Researcher: The surface in question is a patch of helix, strand and loop on an AsnC/Lrp ligand binding domain-containing transcription regulator from Thermofilaceae. An antibody Fv covers it.

The target: MSEKITVYILVNTQVGKEDEVLKAIRSMEFVEEAYVVYGEFDIIAKLKLPALELLEQAVSNIRKMGGVTKTSTLITSSR

The starting Fv: VH: EVQLVQSGAEVKKPGSSVKVSCKASGYTSLDPRFHWVRQAPGQGLEWIGYIDPKVGEPKYAQKFQGRVTLTSDKSTSTAYMELSSLRSEDTAVYYCARRRKGEAFLAVWGQGTTVTVSS VL: DIQMTQSPSSLSASVGDRVTITCRASEHISIVVSWYQQKPGKVPKLLIYNADYLEEGVPSRFSGSGSGTDFTLTISSLQPEDVATYYCQHYLNSPLTFGQGTRLEIK

Structure prediction before any mutation:
């Protein structure tokens, strides 16, 4: 019964890179699900992290992906 | 309860291929990926790779890249591992394993499939 | 790739002894380490996950600790049924490498 931290990362990509970035995000160990979406951002990813310190690494890994232009992080409250 | 049931033991000649199956039964509360791990006689555990049936694109450890093909059949909840160009050092027990949903560690293991490569 | 180095490679102890097995990661992996027990002829069984969480149904004499690079599996009072090989594994990223194993025997 480990407590996990749910985080959503919103990602913008270069035009035409959405599918490549989505596949890369879906291969990350702590990503539970991810989707291409319509709106201000191109991709939403849901992460379940066993420790908050893993968030910085996850964001960095996404930012290094070819075609990623912006990320925005939403950490869920305990409510 | 979820069980992972693997295909039976195989005896193969060097240079041939083997295809091992892993069928999931029971609840679908597991992470969709099927991981594969092997263990040579008297040796440790070695991670081979995984396939995600929802995405279809496998991931391989570099050592196995080019010789292993991971596939799946979503309709039967079955994953397959094919290892080609078999050598005597491929003699091992091959396990499939899966994460519980929302977890990253391997929690549910198949019974293992013994593959023996001999001339 | 992240390497997991276990020590000792084998050890022998008496029933009732406190047993400690260590695992060292080649780089910082936070708490994302699991420990497995494998009895002869059996499949690996999960004991500990996320460094120090006890898997349901595992006896309370087993415990884990550590974060970063240094991790420990402890058996507080060794029992005859604990004869097995123990493996650590990380799951920070692929490949999900295992330690080489520690073979535990009773004197």

Modeller: Every structure and binding outcome here is computed, not measured. H: and L: mark the antibody's heavy and light chains, each numbered sequentially; unprefixed residues are the target's.

Researcher: Take H:p.Arg33Lys/L:p.Val33Leu/L:p.Tyr91Ser. H:Arg33 skims Arg26 to Glu29 and Val31, L:Tyr91 brushes Glu29 and Phe30, and L:Val33 has no lasting contact. Is binding tightened or loosened?

Modeller: Greatly loosened, by the look of the prediction. No reliable placement emerges, so no single swap can be blamed. The starting design remains the running best.

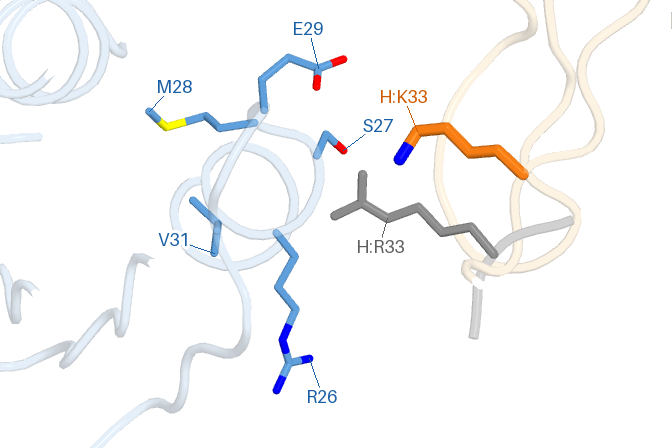
H:p.Arg33Lys beside Arg26 to Glu29 and Val31, with the old side chain gray, the new orange and target residues blue. Each close-up shows one of several predicted models, with close polar atoms joined by dashes; the description keeps to bonds found in a majority of the models.

Researcher: L:Leu96, in CDR-L3, only grazes Glu29. What's the verdict on L:p.Leu96Arg?

Modeller: Favourable: predicted binding improves. L:Arg96 forms a salt bridge with Glu29, probably supplying a charge partner that leucine cannot. This becomes the running best.

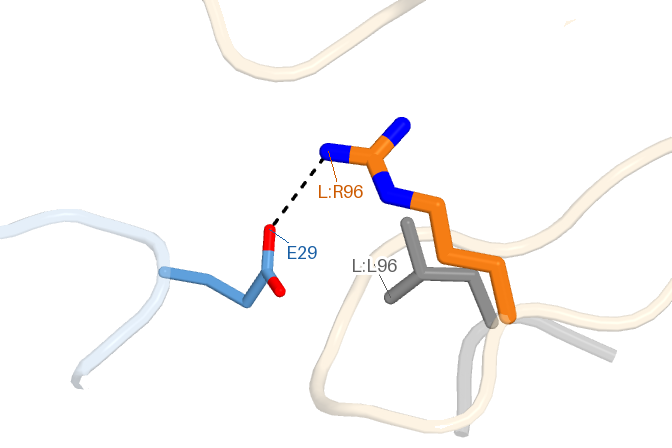
L:p.Leu96Arg beside Glu29.

Researcher: H:Tyr50 now skims Ser27 and Glu29, L:Ser94 hydrogen-bonds to Glu29, and L:Asp52 has no regular partner. Is H:p.Tyr50Phe/L:p.Asp52Lys/L:p.Ser94Leu a stronger binder than the running best?

Modeller: Yes, predicted stronger, and all three carry forward. H:Phe50 and H:Lys59 rest against Ser27, and H:Arg33 hydrogen-bonds to the Met28 backbone. L:Leu94 gives up the hydrogen bond, and L:Lys52 stays unengaged. A closer fit around Ser27 may explain the gain, but the credit is shared.

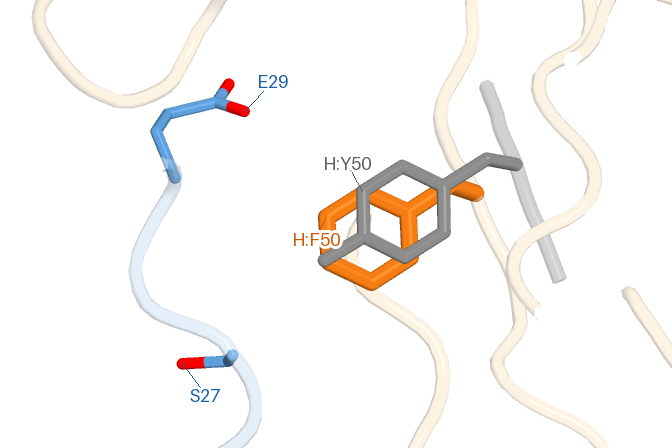
H:p.Tyr50Phe beside Ser27 and Glu29.

Researcher: H:Asp31, in CDR-H1, has no stable hold on the target. Does H:p.Asp31Ser tighten or loosen binding?

Modeller: Seemingly neither, in the model. Serine is equally detached. H:Arg33 trades a backbone bond at Val31 for one at Arg26 and leans on Ser27, apparently an even exchange. Aspartate stays.

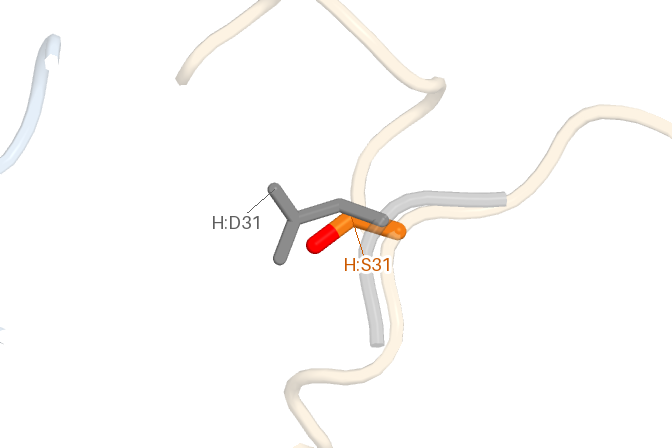
H:p.Asp31Ser, with no target residue near enough to draw.

Researcher: H:Arg99 binds both the charge and the backbone of Glu29. L:Ile31 lies against Pro50 and Ala51, and L:Val32 against Phe30. Your verdict on H:p.Arg99Lys/L:p.Ile31Leu/L:p.Val32Ile?

Modeller: Unfavourable, with much weaker predicted binding and no trustworthy complex. The swaps look conservative, but lysine has fewer hydrogen-bond donors, and the others reshape closely fitted side chains. Any could be responsible; none is kept.

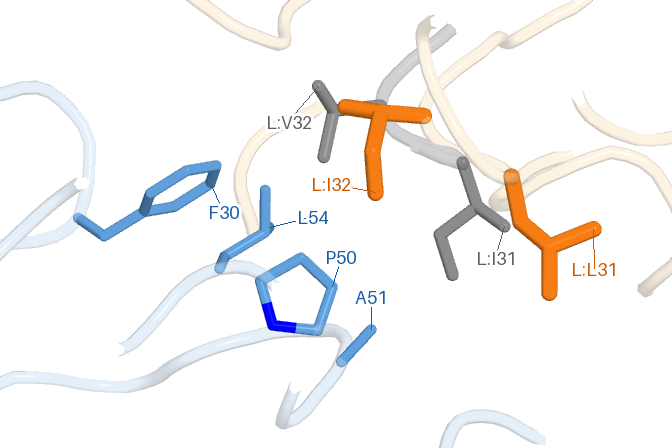
L:p.Val32Ile/L:p.Ile31Leu near Phe30, Pro50, Ala51 and Leu54.

Researcher: H:Ser29 makes no sustained contact. Does H:p.Ser29Phe give a stronger binder?

Modeller: No, predicted equivalent. The ring finds no target partner either, so the running best stands.

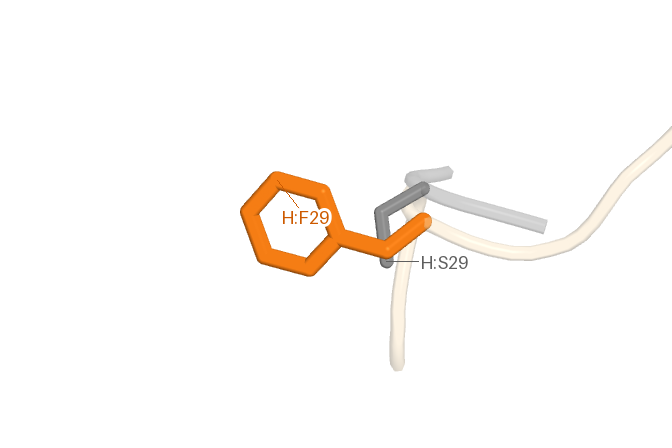
H:p.Ser29Phe, with no target residue within drawing range.

Researcher: H:Pro53, in CDR-H2, also sits clear of the target. With H:p.Pro53Leu, is binding tighter or looser?

Modeller: Neither, as modelled. Leucine stays clear too. H:Lys54 gains a hydrogen bond to Tyr35 and H:Glu57 settles against Lys23, without evident benefit. The swap is set aside.

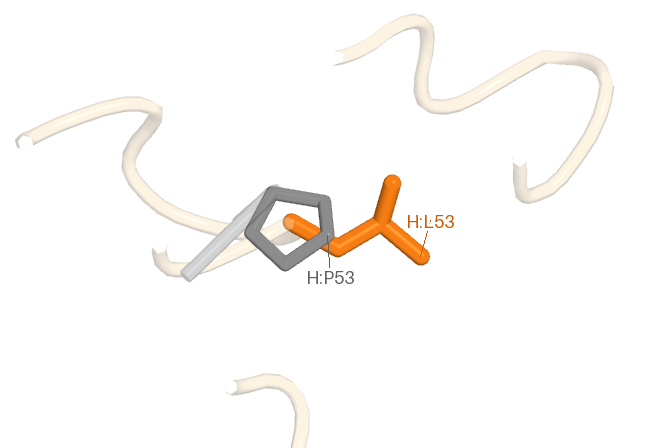
H:p.Pro53Leu, with no target residue close enough to show.

Researcher: H:Val55 touches Arg26, H:Lys101 grazes Glu32, and H:Ala104 and L:Tyr91 lie against Phe30. What about H:p.Val55Leu/H:p.Lys101Phe/H:p.Ala104Lys/L:p.Tyr91Glu?

Modeller: Unfavourable: predicted binding falls sharply, and the Fv has no dependable position. Crowding the hydrophobic Phe30 with charges is a plausible cause, though not isolated. The running best holds.

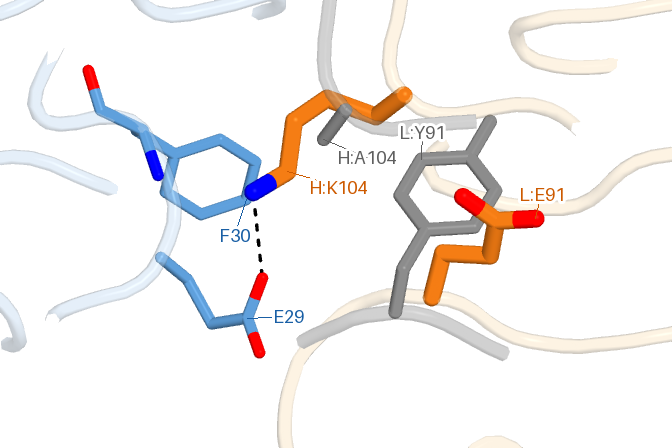
H:p.Ala104Lys/L:p.Tyr91Glu near Glu29 and Phe30.

Researcher: Next is H:p.Ser29Phe/H:p.Phe34Ser/H:p.Pro53Leu/H:p.Val55Tyr. Of the old residues, only H:Val55 consistently meets the target, at Arg26. Is this design stronger than the running best?

Modeller: Yes, predicted stronger; all four are adopted. H:Tyr55 keeps the Arg26 contact and hydrogen-bonds to the Ala34 backbone. H:Lys54 engages Glu33 and Tyr35, and H:Arg33 bonds to the Arg26 backbone, while L:Tyr91 eases off Phe30. Tyrosine's reach to the strand plausibly helps. The swaps at H:29 and H:53 are neutral alone, but H:Ser34, though not in contact, could contribute.

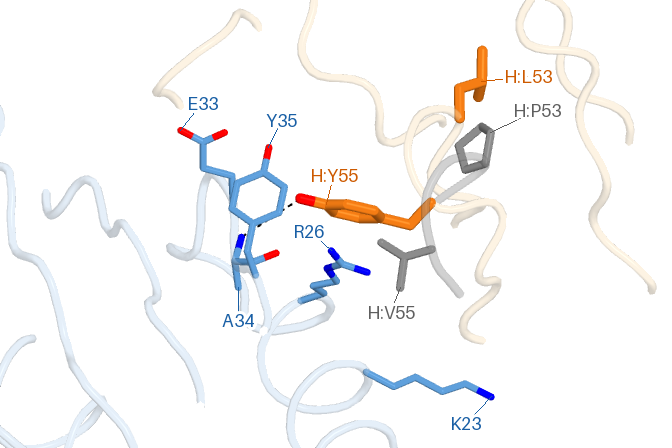
H:p.Val55Tyr/H:p.Pro53Leu near Lys23, Arg26, Glu33, Ala34 and Tyr35.

Researcher: L:Arg96 has its salt bridge to Glu29. Does L:p.Arg96Asn tighten or loosen binding?

Modeller: It loosens it, by the look of the model. Asparagine still hydrogen-bonds to Glu29, but a shorter, neutral side chain seems a poor substitute for the charged pair. Arginine stays.

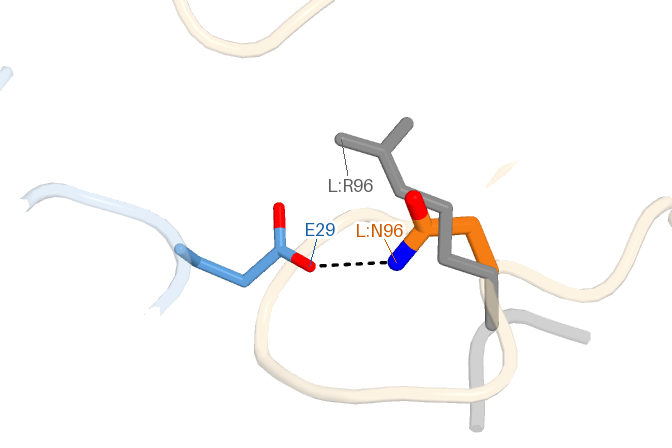
L:p.Arg96Asn beside Glu29.

Researcher: H:Tyr55 contacts Arg26 and Ala34, H:Ala104 meets Phe30, and L:Lys52 has no fixed partner. What's the verdict on H:p.Tyr55Val/H:p.Ala104Ser/L:p.Lys52Asp?

Modeller: Unfavourable, with weaker predicted binding, so it is dropped. H:Val55 retains Arg26 but loses Ala34, and the H:Lys54 bridge to Glu33 disappears. H:Ser104 still meets Phe30, and L:Asp52 is unengaged. That fits a role for tyrosine at the strand, though the other swaps may matter.

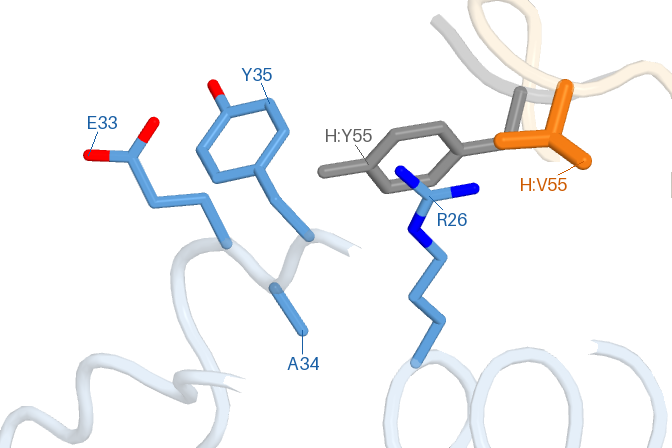
H:p.Tyr55Val near Arg26, Glu33, Ala34 and Tyr35.

Researcher: L:Asn50 hydrogen-bonds to Ser2 and L:Arg96 pairs with Glu29. L:Tyr91 skims Glu29 and Phe30; L:Leu94 skims Ser27 and Glu29. Is L:p.Asn50Gly/L:p.Tyr91Leu/L:p.Leu94Gly/L:p.Arg96Pro stronger?

Modeller: No, predicted far weaker, with no convincing bound arrangement. Two polar anchors go, and glycine and proline may disturb CDR-L3's shape. The causes cannot be separated, and the running best stays.

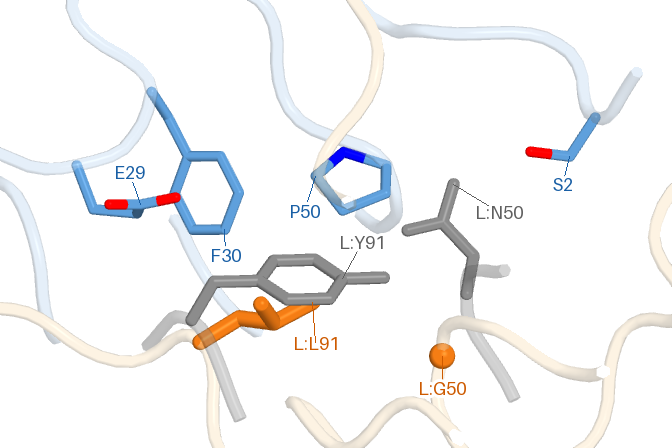
L:p.Tyr91Leu/L:p.Asn50Gly near Ser2, Glu29, Phe30 and Pro50.

Researcher: H:Lys54 binds Glu33 and Tyr35, H:Glu57 pairs with Lys23, L:Leu92 touches Gln57, and L:Arg96 holds Glu29. Does H:p.Lys54Phe/H:p.Glu57Ser/L:p.Leu92Ile/L:p.Arg96Lys tighten or loosen binding?

Modeller: Loosened is the prediction, so nothing is kept. H:Phe54 disengages, and H:Ser57 touches Lys23 without a salt bridge. L:Lys96 still bridges to Glu29, but H:Arg99 no longer does. The lost charge pairs probably outweigh new contacts from L:Ile92 to Leu54 and L:Leu94 to Glu29.

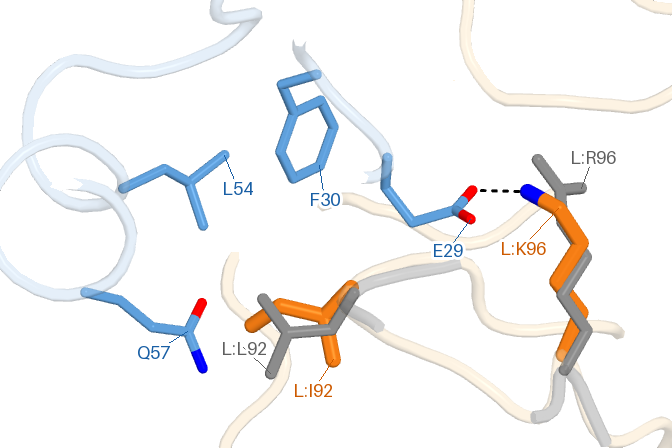
L:p.Leu92Ile/L:p.Arg96Lys near Glu29, Phe30, Leu54 and Gln57.

Researcher: H:Gly102 brushes Lys4, Glu32 and Lys48. The framework's L:Tyr49 rests on Ser2, and L:Leu92 on Gln57. Your verdict on H:p.Gly102Glu/L:p.Tyr49Thr/L:p.Leu92Ile?

Modeller: Unfavourable: predicted binding weakens, and the design is discarded. H:Glu102 gains a salt bridge to Lys48, L:Ile92 adds Leu54, and L:Tyr91 and L:Leu94 close in on Phe30 and Glu29. However, L:Thr49 loses Ser2, and H:Arg33 loses its Arg26 bond. The new glutamate also presses on the like-charged Glu32, which may offset its bridge.

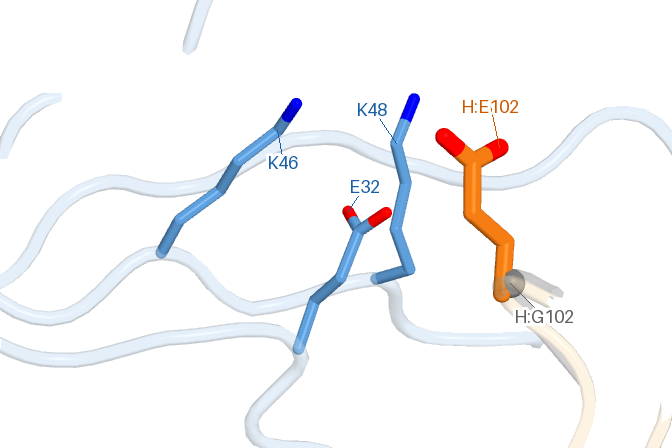
H:p.Gly102Glu near Glu32, Lys46 and Lys48.

Researcher: L:Asn93 only grazes Glu29. Is the L:p.Asn93Arg variant stronger than the running best?

Modeller: No, predicted equivalent, so asparagine stays. Arginine also just grazes Glu29, forming no salt bridge. Positive charge nearby is apparently not enough without the geometry to pair.

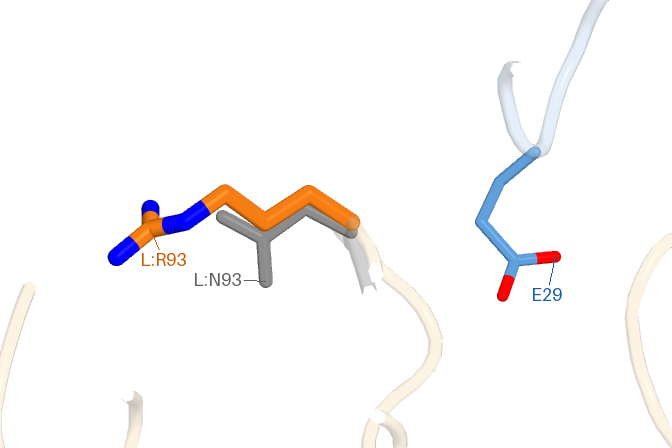
L:p.Asn93Arg beside Glu29.

Researcher: Which design is best overall?

Modeller: The one carrying H:p.Ser29Phe/H:p.Phe34Ser/H:p.Tyr50Phe/H:p.Pro53Leu/H:p.Val55Tyr and L:p.Asp52Lys/L:p.Ser94Leu/L:p.Leu96Arg. It is predicted to bind far better than the start, with a confidently modelled interface.

Its sequences: VH: EVQLVQSGAEVKKPGSSVKVSCKASGYTFLDPRSHWVRQAPGQGLEWIGFIDLKYGEPKYAQKFQGRVTLTSDKSTSTAYMELSSLRSEDTAVYYCARRRKGEAFLAVWGQGTTVTVSS VL: DIQMTQSPSSLSASVGDRVTITCRASEHISIVVSWYQQKPGKVPKLLIYNAKYLEEGVPSRFSGSGSGTDFTLTISSLQPEDVATYYCQHYLNLPRTFGQGTRLEIK

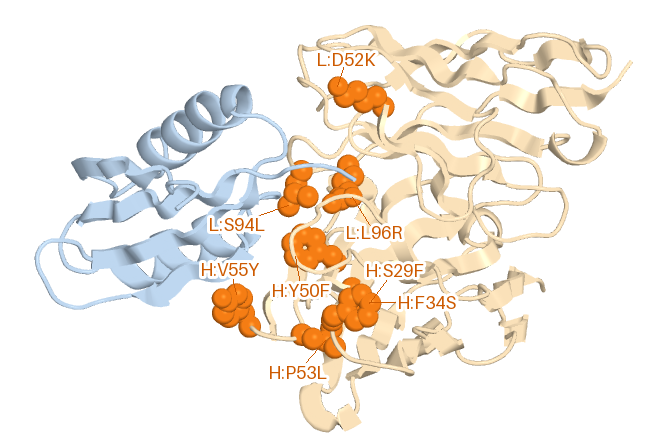
The final complex, target pale blue and binder pale orange, with side chains that differ from the start as orange spheres.

Researcher: What does this target want from a binder?

Modeller: The predictions favor arginines at L:96 and H:99 around Glu29. The evidence is clearest at L:96, where arginine beats both leucine and asparagine in single swaps. Further charge pairs surround them: H:Lys54 with Glu33, H:Glu57 with Lys23, and H:Glu103 with Lys4. H:Arg33 and H:Tyr55 offer hydrogen bonds to exposed backbone.

Elsewhere, the favored design uses small nonpolar H:Ala104 and L:Val32 against Phe30, L:Ile31 against Pro50 and Ala51, and an aromatic H:Phe50 against Ser27. L:Tyr49, L:Asn50 and L:Tyr53 hold the target's N-terminus, while L:Ser30 hydrogen-bonds to Glu53.

The predictions argue against removing established salt bridges and, less certainly because those swaps come in groups, against putting charges beside Phe30 or reshaping the side chains around it. Single swaps at positions that hardly reach the target bring no predicted gain unless, as at L:96, the new side chain actually engages a partner.